Researcher: The target is a MarR family transcriptional regulator from Thermoprotei, possibly just one domain of it. Where does our nanobody sit?

Modeller: On a largely helical surface that includes some strand and loop residues. All the structures and binding outcomes here come from computation, and none from measurement.

Researcher: The target sequence is: MGDRRKQYPDLSDEEYKVLTYFMSNVSVGEILAVRELESIMGLKEPRRIIESLIEKGYIERGSGCYNLSRKKFPRS

The starting nanobody is: QVQLQESGGGLVQAGGSLRLSCAVSGIDISDDFVYWYRQAPGKQRELVAIIFEDDKIAYADSAKGRFTISRDNTKNTVYLQMDNLKPEDTAVYYCNALEPYGGYWGQGTQVTVSS

Structure prediction before any mutation:
Amino acid sequence: MGDRRKQYPDLSDEEYKVLTYFMSNVSVGEILAVRELESIMGLKEPRRIIESLIEKGYIERGSGCYNLSRKKFPRS
Amino acid sequence: QVQLQESGGGLVQAGGSLRLSCAVSGIDISDDFVYWYRQAPGKQRELVAIIFEDDKIAYADSAKGRFTISRDNTKNTVYLQMDNLKPEDTAVYYCNALEPYGGYWGQGTQVTVSS
Repeated sequence: MGDRRKQYPDLSDEEYKVLTYFMSNVSVGEILAVRELESIMGLKEPRRIIESLIEKGYIERGSGCYNLSRKKFPRS
Repeated sequence: QVQLQESGGGLVQAGGSLRLSCAVSGIDISDDFVYWYRQAPGKQRELVAIIFEDDKIAYADSAKGRFTISRDNTKNTVYLQMDNLKPEDTAVYYCNALEPYGGYWGQGTQVTVSS
């Protein structure tokens, strides 16, 4: 287990998987994100996990998309 | 600073093979995730394959059975072996990591599959 996982002890393994998905591509359309999280990352109800991350402030909802929080993850 | 450089694309006939490379600097890929994406004209960039920090691997349905992701930690490089290529695989292919948070989409490497 890499050191990055330890930085998010408040996240379940599924939440961590979803967070890493958005870390690699910081803005993804809702339909595509749900499809990829389900079909590629094997998550059964990815919308529920995304909503949990939104509640915790890691993900932000945009217009038809999900965004990695700029507040928690400033871009350089 | 993390940098990723894609190479290995080209023009190939349907049924052919290509091996893409993603050379990484600024991080040690043995401890991190590396992703392959592709983008065809007029389409959203889509995920093709992931190699996770624990060496587990995931593929998009379009890639399963035909593409193989692997890494060589001594060269800090990730590969995408693409076999049995189809015209619908035509796209620019990009690699990316978790840091900087989606900040570098390089030029990618063009894969063109003719029928």

Numbering is sequential along each chain. Each mutant is made from the working design, the best so far, and compared with it. How does Y35K+A58V, in CDR1 and CDR2, fare?

Modeller: It ranks much lower. Binder Y35 hydrogen-bonds to the backbone of target T20 and rests on S24, while binder A58 lies against target I40. The mutant has no reliable predicted placement. A flexible, charged lysine may be a poor substitute for the ring, but valine could also be responsible.

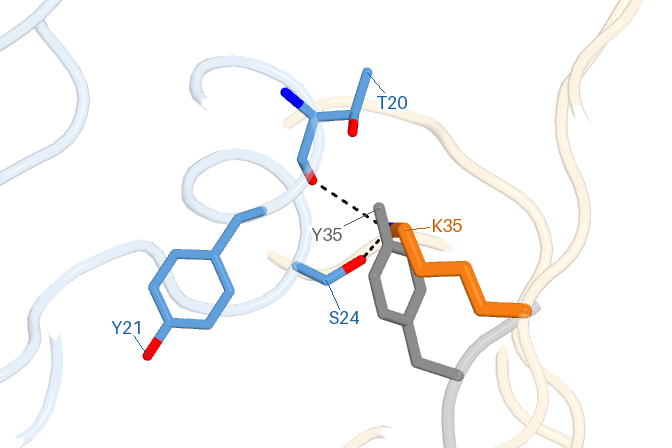
Y35K near target T20, Y21 and S24, with the old side chain gray, the new one orange and target residues blue. Each close-up shows one of several predicted models, with close polar atoms joined by dashes; only those that persist from model to model count as bonds in the text.

Researcher: What about F52Y in CDR2?

Modeller: That ranks higher and becomes the working design. Phenylalanine packs against target M41, whereas tyrosine only grazes M41 and K17, and binder L47 stops packing against target E36. The hydroxyl might suit a partly exposed spot near a lysine, but the contacts don't explain the gain.

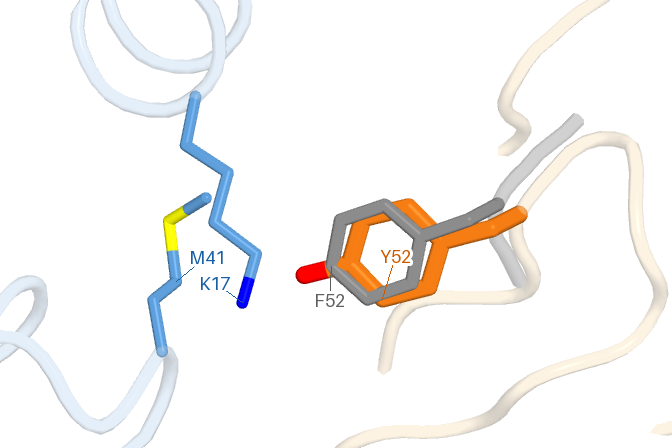
F52Y with target K17 and M41.

Researcher: And Y59F, also in CDR2?

Modeller: The ranking is about the same, so Y59 stays. Either ring only brushes target I40, which suggests that the hydroxyl contributes little.

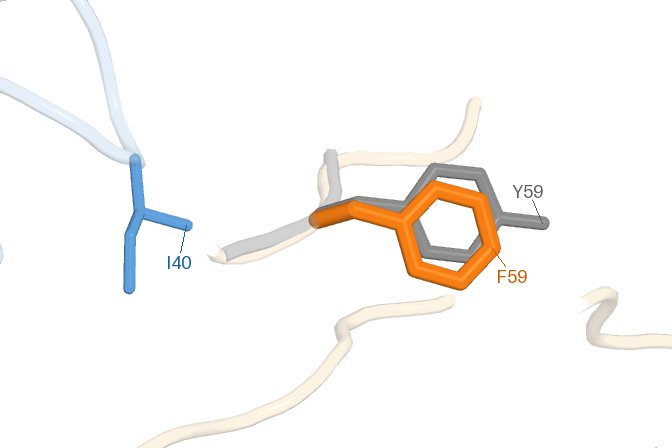
Y59F beside target I40.

Researcher: How does Y35R+I50Y do?

Modeller: Far lower, and no dependable complex emerges. Binder Y35 normally meets target T20 and S24, and I50 in CDR2 rests on target M41. Arginine brings a charge and tyrosine brings bulk, and either might disturb that fit.

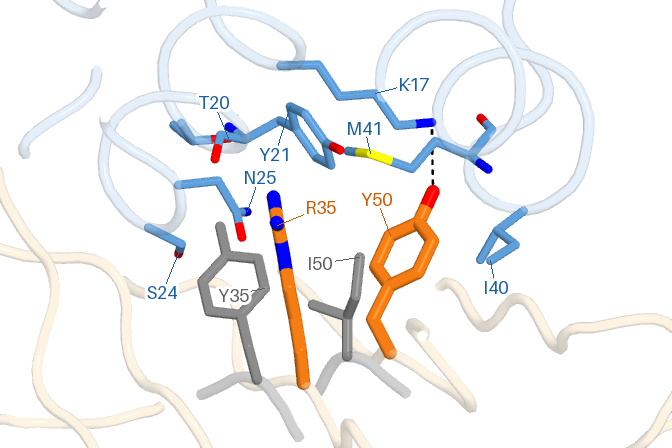
Y35R+I50Y among target K17, T20, Y21, S24, N25, I40 and M41.

Researcher: What happens with D32N in CDR1?

Modeller: It falls far down the ranking. The aspartate forms a salt bridge with target R4, and with asparagine the nanobody can't be placed with confidence. The amide keeps the shape and removes the charge, though one substitution can't establish that charge is the cause.

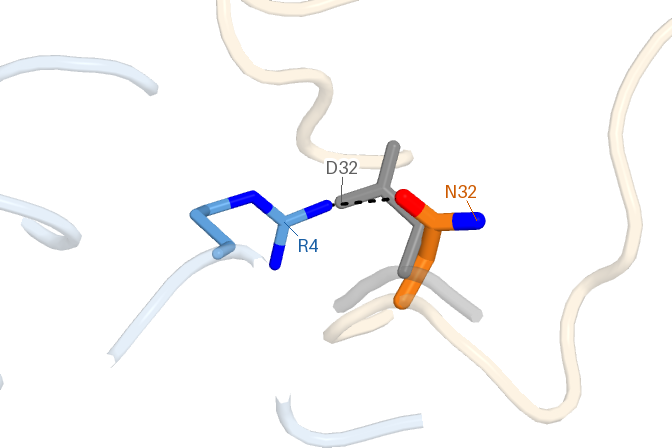
D32N next to target R4.

Researcher: And Y101V in CDR3?

Modeller: This mutant ranks lower. The tyrosine spans target M23, L68 and F73, while valine keeps only F73. The shorter side chain probably covers too little of that hydrophobic patch in this loop arrangement.

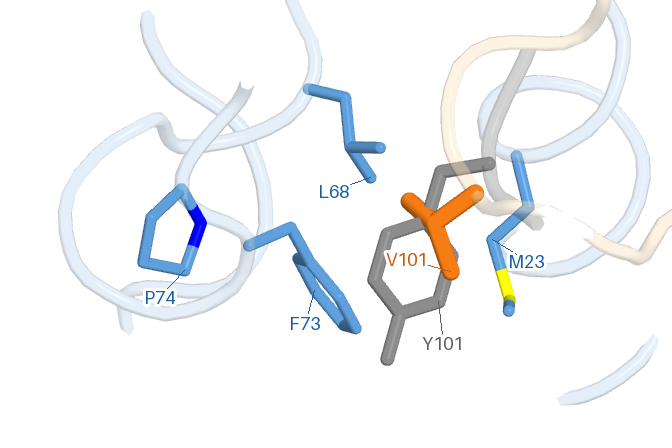
Y101V with target M23, L68, F73 and P74.

Researcher: Suppose we combine Y52F+Y101M?

Modeller: The pair ranks lower. The restored phenylalanine packs against target K17 and M41, but methionine, like valine, retains only target F73. Binder N96 also moves its hydrogen bond from the backbone of target S24 to the side chain. Undoing the earlier gain at 52 and shrinking the contact at 101 could both contribute.

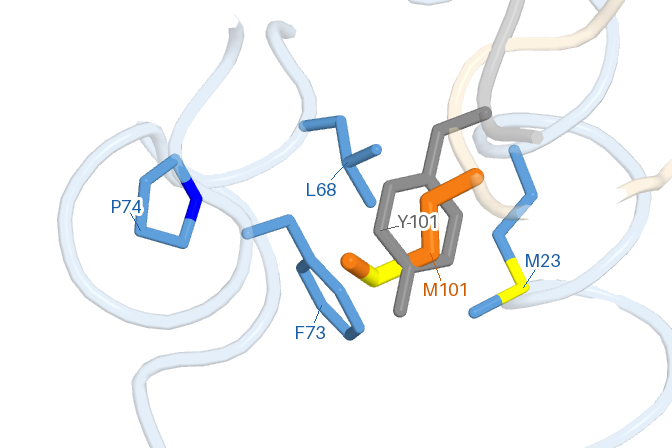
Y101M with target M23, L68, F73 and P74.

Researcher: Where does I50N+L98F land?

Modeller: Well below the working design, without a credible placement. Binder I50 covers target M41, and L98 in CDR3 nestles among target R4, T20, M23 and S24. Asparagine is a polar partner for methionine, and phenylalanine may crowd the leucine's niche. Their effects can't be separated.

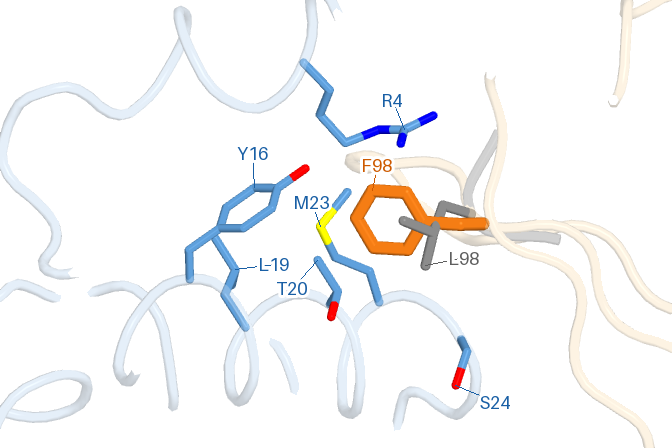
L98F among target R4, Y16, L19, T20, M23 and S24.

Researcher: What does D32A do?

Modeller: It ranks about level, and D32 stays. Alanine makes no lasting contact, so the bridge to target R4 goes. Elsewhere, binder Y35 loses its bond to target T20, I50 leaves M41 and L98 leaves S24. Binder Q44 and N96 gain hydrogen bonds to target G29 and S24, and binder E46 nears the like-charged target E36. The salt bridge therefore looks dispensable, and lost charge alone can't explain the asparagine result.

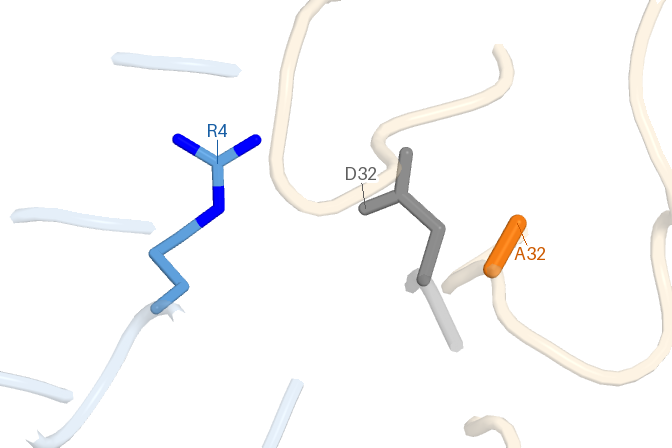
D32A next to target R4.

Researcher: How about A58G?

Modeller: Glycine ranks lower. Both residues make only glancing contact with target I40, but binder I50 loses target M41 while Y52 settles against target K17. Removing the methyl group may loosen this part of CDR2, although the local contacts reveal little.

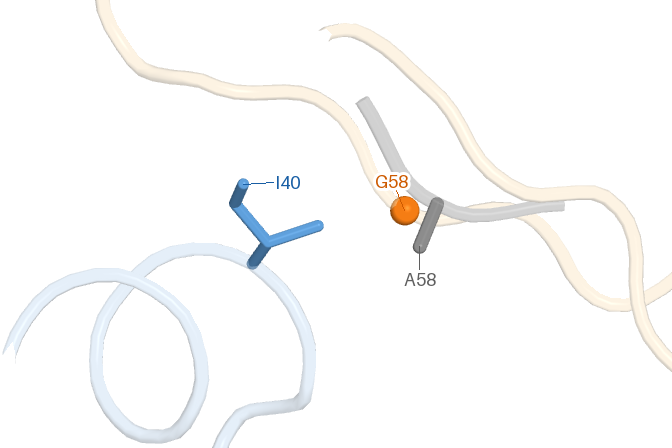
A58G beside target I40.

Researcher: Take E53D+L98P, in CDR2 and CDR3.

Modeller: That ranks far lower. Aspartate turns a faint contact with target G2 into a hydrogen bond to its backbone, but proline keeps only target T20 from the leucine's niche. Binder Y35 and Y37 lose target S24, and L47 loses target Y21, despite new contacts from binder D32 and F33. Proline's short ring and constrained backbone are plausible culprits, though neither edit appears alone.

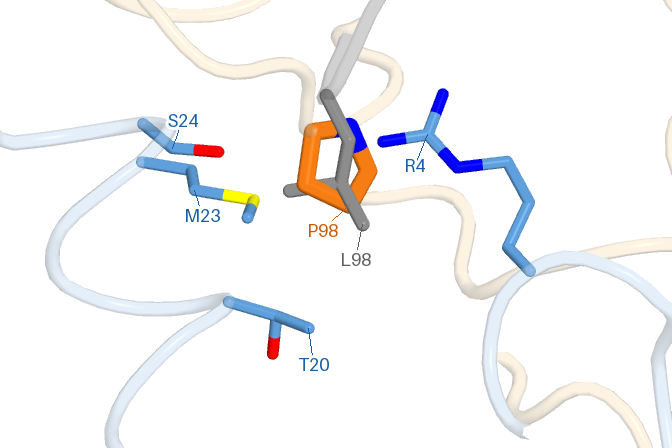
L98P with target R4, T20, M23 and S24.

Researcher: And E53F+Y59K?

Modeller: The result is a much lower rank and no trustworthy complex. Binder E53 only skims target G2, as Y59 does target I40, so these contacts don't account for it. Removing an acid and adding a base might be unfavorable near the target's arginine-bearing N-terminus.

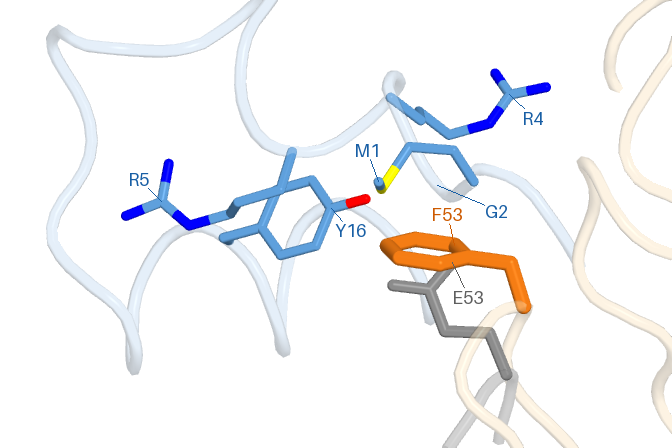
E53F near target M1, G2, R4, R5 and Y16.

Researcher: What comes of A58M+Y101N?

Modeller: It ranks much lower, with the binding position unresolved. Methionine adds bulk where alanine just reaches target I40. Asparagine replaces the ring lying across target M23, L68 and F73 with a small polar group. Either could be costly.

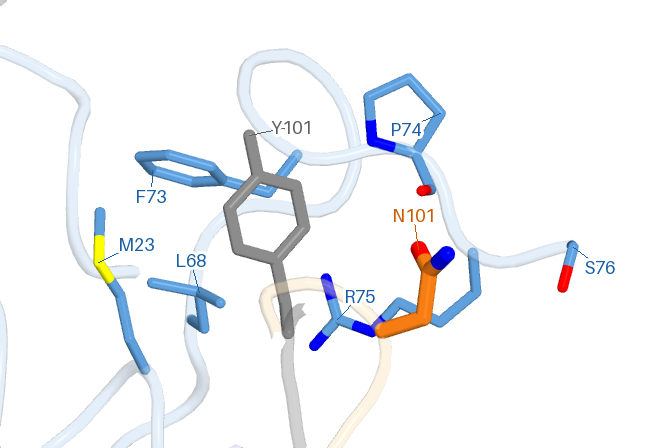
Y101N with target M23, L68, F73, P74, R75 and S76.

Researcher: How is E53Q+G102M?

Modeller: Far lower in rank, and no placement is convincing. Glutamine removes the charge near target G2. Binder G102 makes a backbone-to-backbone hydrogen bond with target M23, and methionine might obstruct so close an approach. The pairing leaves the cause open.

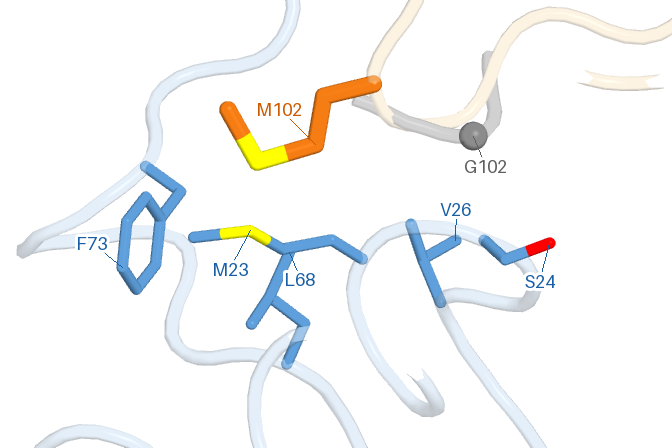
G102M among target M23, S24, V26, L68 and F73.

Researcher: And G102S alone?

Modeller: Its rank is essentially unchanged, so glycine stays. Serine gives up the bond to target M23 and lightly touches R75, while binder L47 regains its packing against target E36. That backbone bond seems replaceable.

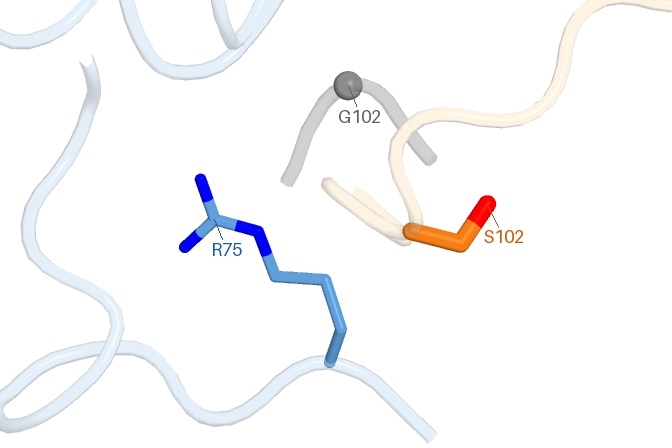
G102S near target R75.

Researcher: What about E99D in CDR3?

Modeller: It ranks higher, and we carry it forward. Glutamate packs against target R4 and forms a salt bridge with it, whereas aspartate bonds backbone to backbone with target M23. Binder P100 gains packing against M23 and a backbone hydrogen bond to target R70, and L47 packs against target E36. Meanwhile binder Y101 and G102 release M23, and L98 leaves target S24. The shorter acid seems to favor a different seating of the loop.

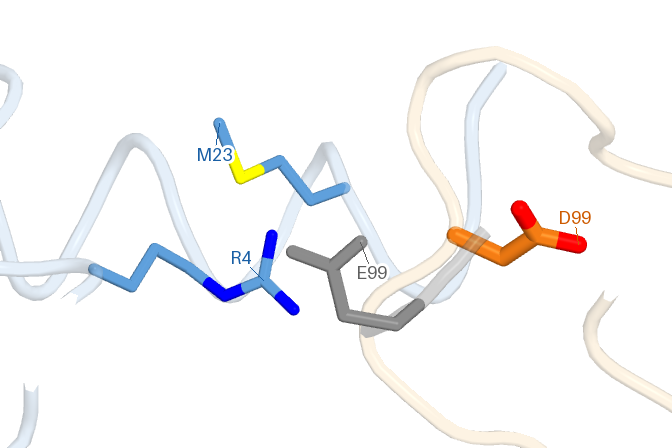
E99D with target R4 and M23.

Researcher: How does P100N compare?

Modeller: It ranks about the same and isn't kept. Proline's contacts with target M23, F73 and R70 give way to a hydrogen bond with R4. Binder D99 loses M23, and Y101 leaves target F73 and P74. Binder F33, Y52 and N96 gain contacts with target Y16, M41 and S24 respectively, so the exchanges may roughly cancel.

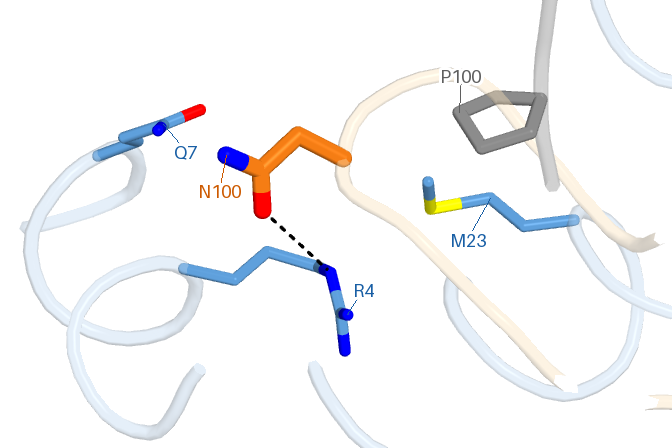
P100N with target R4, Q7 and M23.

Researcher: And P100I+Y101K?

Modeller: This pair ranks higher and becomes the working design. Isoleucine packs against target D3, R4 and Q7, away from the proline's partners. Lysine only grazes target M23, giving up the tyrosine's contacts with F73, P74 and S76. Binder D99 and G102 lose backbone bonds, while N96 gains contacts with target S24 and E46 packs against target L32.

The loop appears to trade the target's C-terminal region for its N-terminal helix, where isoleucine can lie along the carbon portions of polar side chains. That could make the ring at 101 unnecessary, but neither edit can take the credit alone.

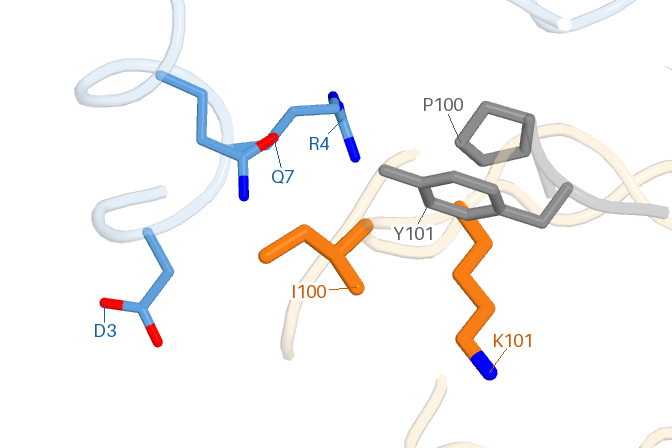
P100I+Y101K with target D3, R4 and Q7.

Researcher: What about L98V+I100N?

Modeller: The rank drops a long way. Valine keeps target M23 and S24 and makes a backbone hydrogen bond to R4, but no longer packs against R4 or T20. Asparagine holds R4 and hydrogen-bonds to target Q7, but loses D3. Binder Q44, E46 and W105 lose target G29, L32 and N25 respectively, though F33 gains Y16. The new polar bonds apparently don't make up for the lost contacts.

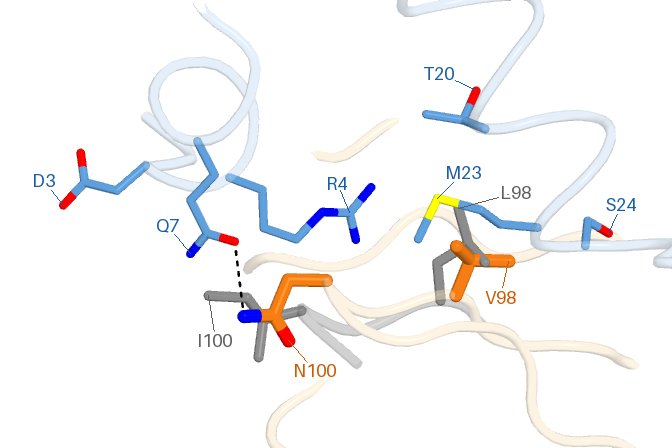
L98V+I100N among target D3, R4, Q7, T20, M23 and S24.

Researcher: Which design comes out best overall?

Modeller: The one carrying F52Y+E99D+P100I+Y101K. It ranks far higher than the start, and its predicted interface is confident.

Its sequence is: QVQLQESGGGLVQAGGSLRLSCAVSGIDISDDFVYWYRQAPGKQRELVAIIYEDDKIAYADSAKGRFTISRDNTKNTVYLQMDNLKPEDTAVYYCNALDIKGGYWGQGTQVTVSS

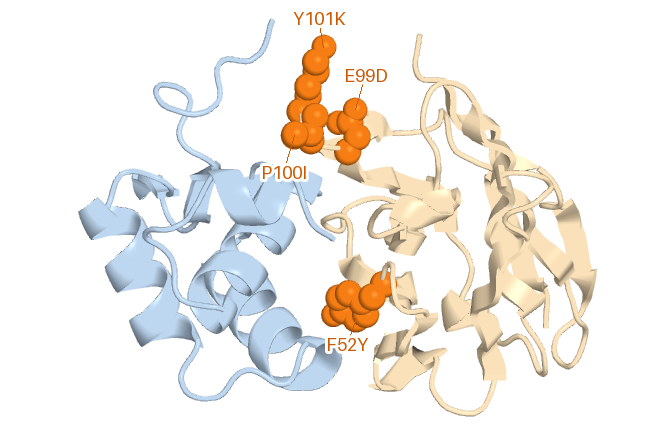
The whole final complex, with the target pale blue, the binder pale orange and the side chains that differ from the start as orange spheres.

Researcher: So what does this target want from a binder?

Modeller: The predictions favor close packing around target T20, M23, S24 and N25. Binder F33, Y35, Y37 and W105 supply aromatic surfaces, Y37 and N96 hydrogen-bond to target S24, and binder G103 pairs its backbone with target M23. Leucine at binder 98 links this patch to target R4.

At the target's N-terminal helix, they favor the short acid at binder 99, whose backbone bonds to R4, and isoleucine at 100 together with lysine at 101. Binder D32 bridges to R4, although alanine is tolerated there.

Around target I40 and M41, the modelled interface uses the aliphatic binder residues L47, I50, A58 and A60, with tyrosine preferred to phenylalanine at 52. Framework residues Q44 and E46 extend it to target L32. Many of these supporting positions are never varied, so their roles rest on contacts alone.

The predictions disfavor asparagine at binder 32, glycine at 58, and valine at 101 while the loop lies on target F73. Basic residues at 35 and replacements at 50, 53 or 98 also call for caution, although those all rank lower in pairs, where the blame remains uncertain.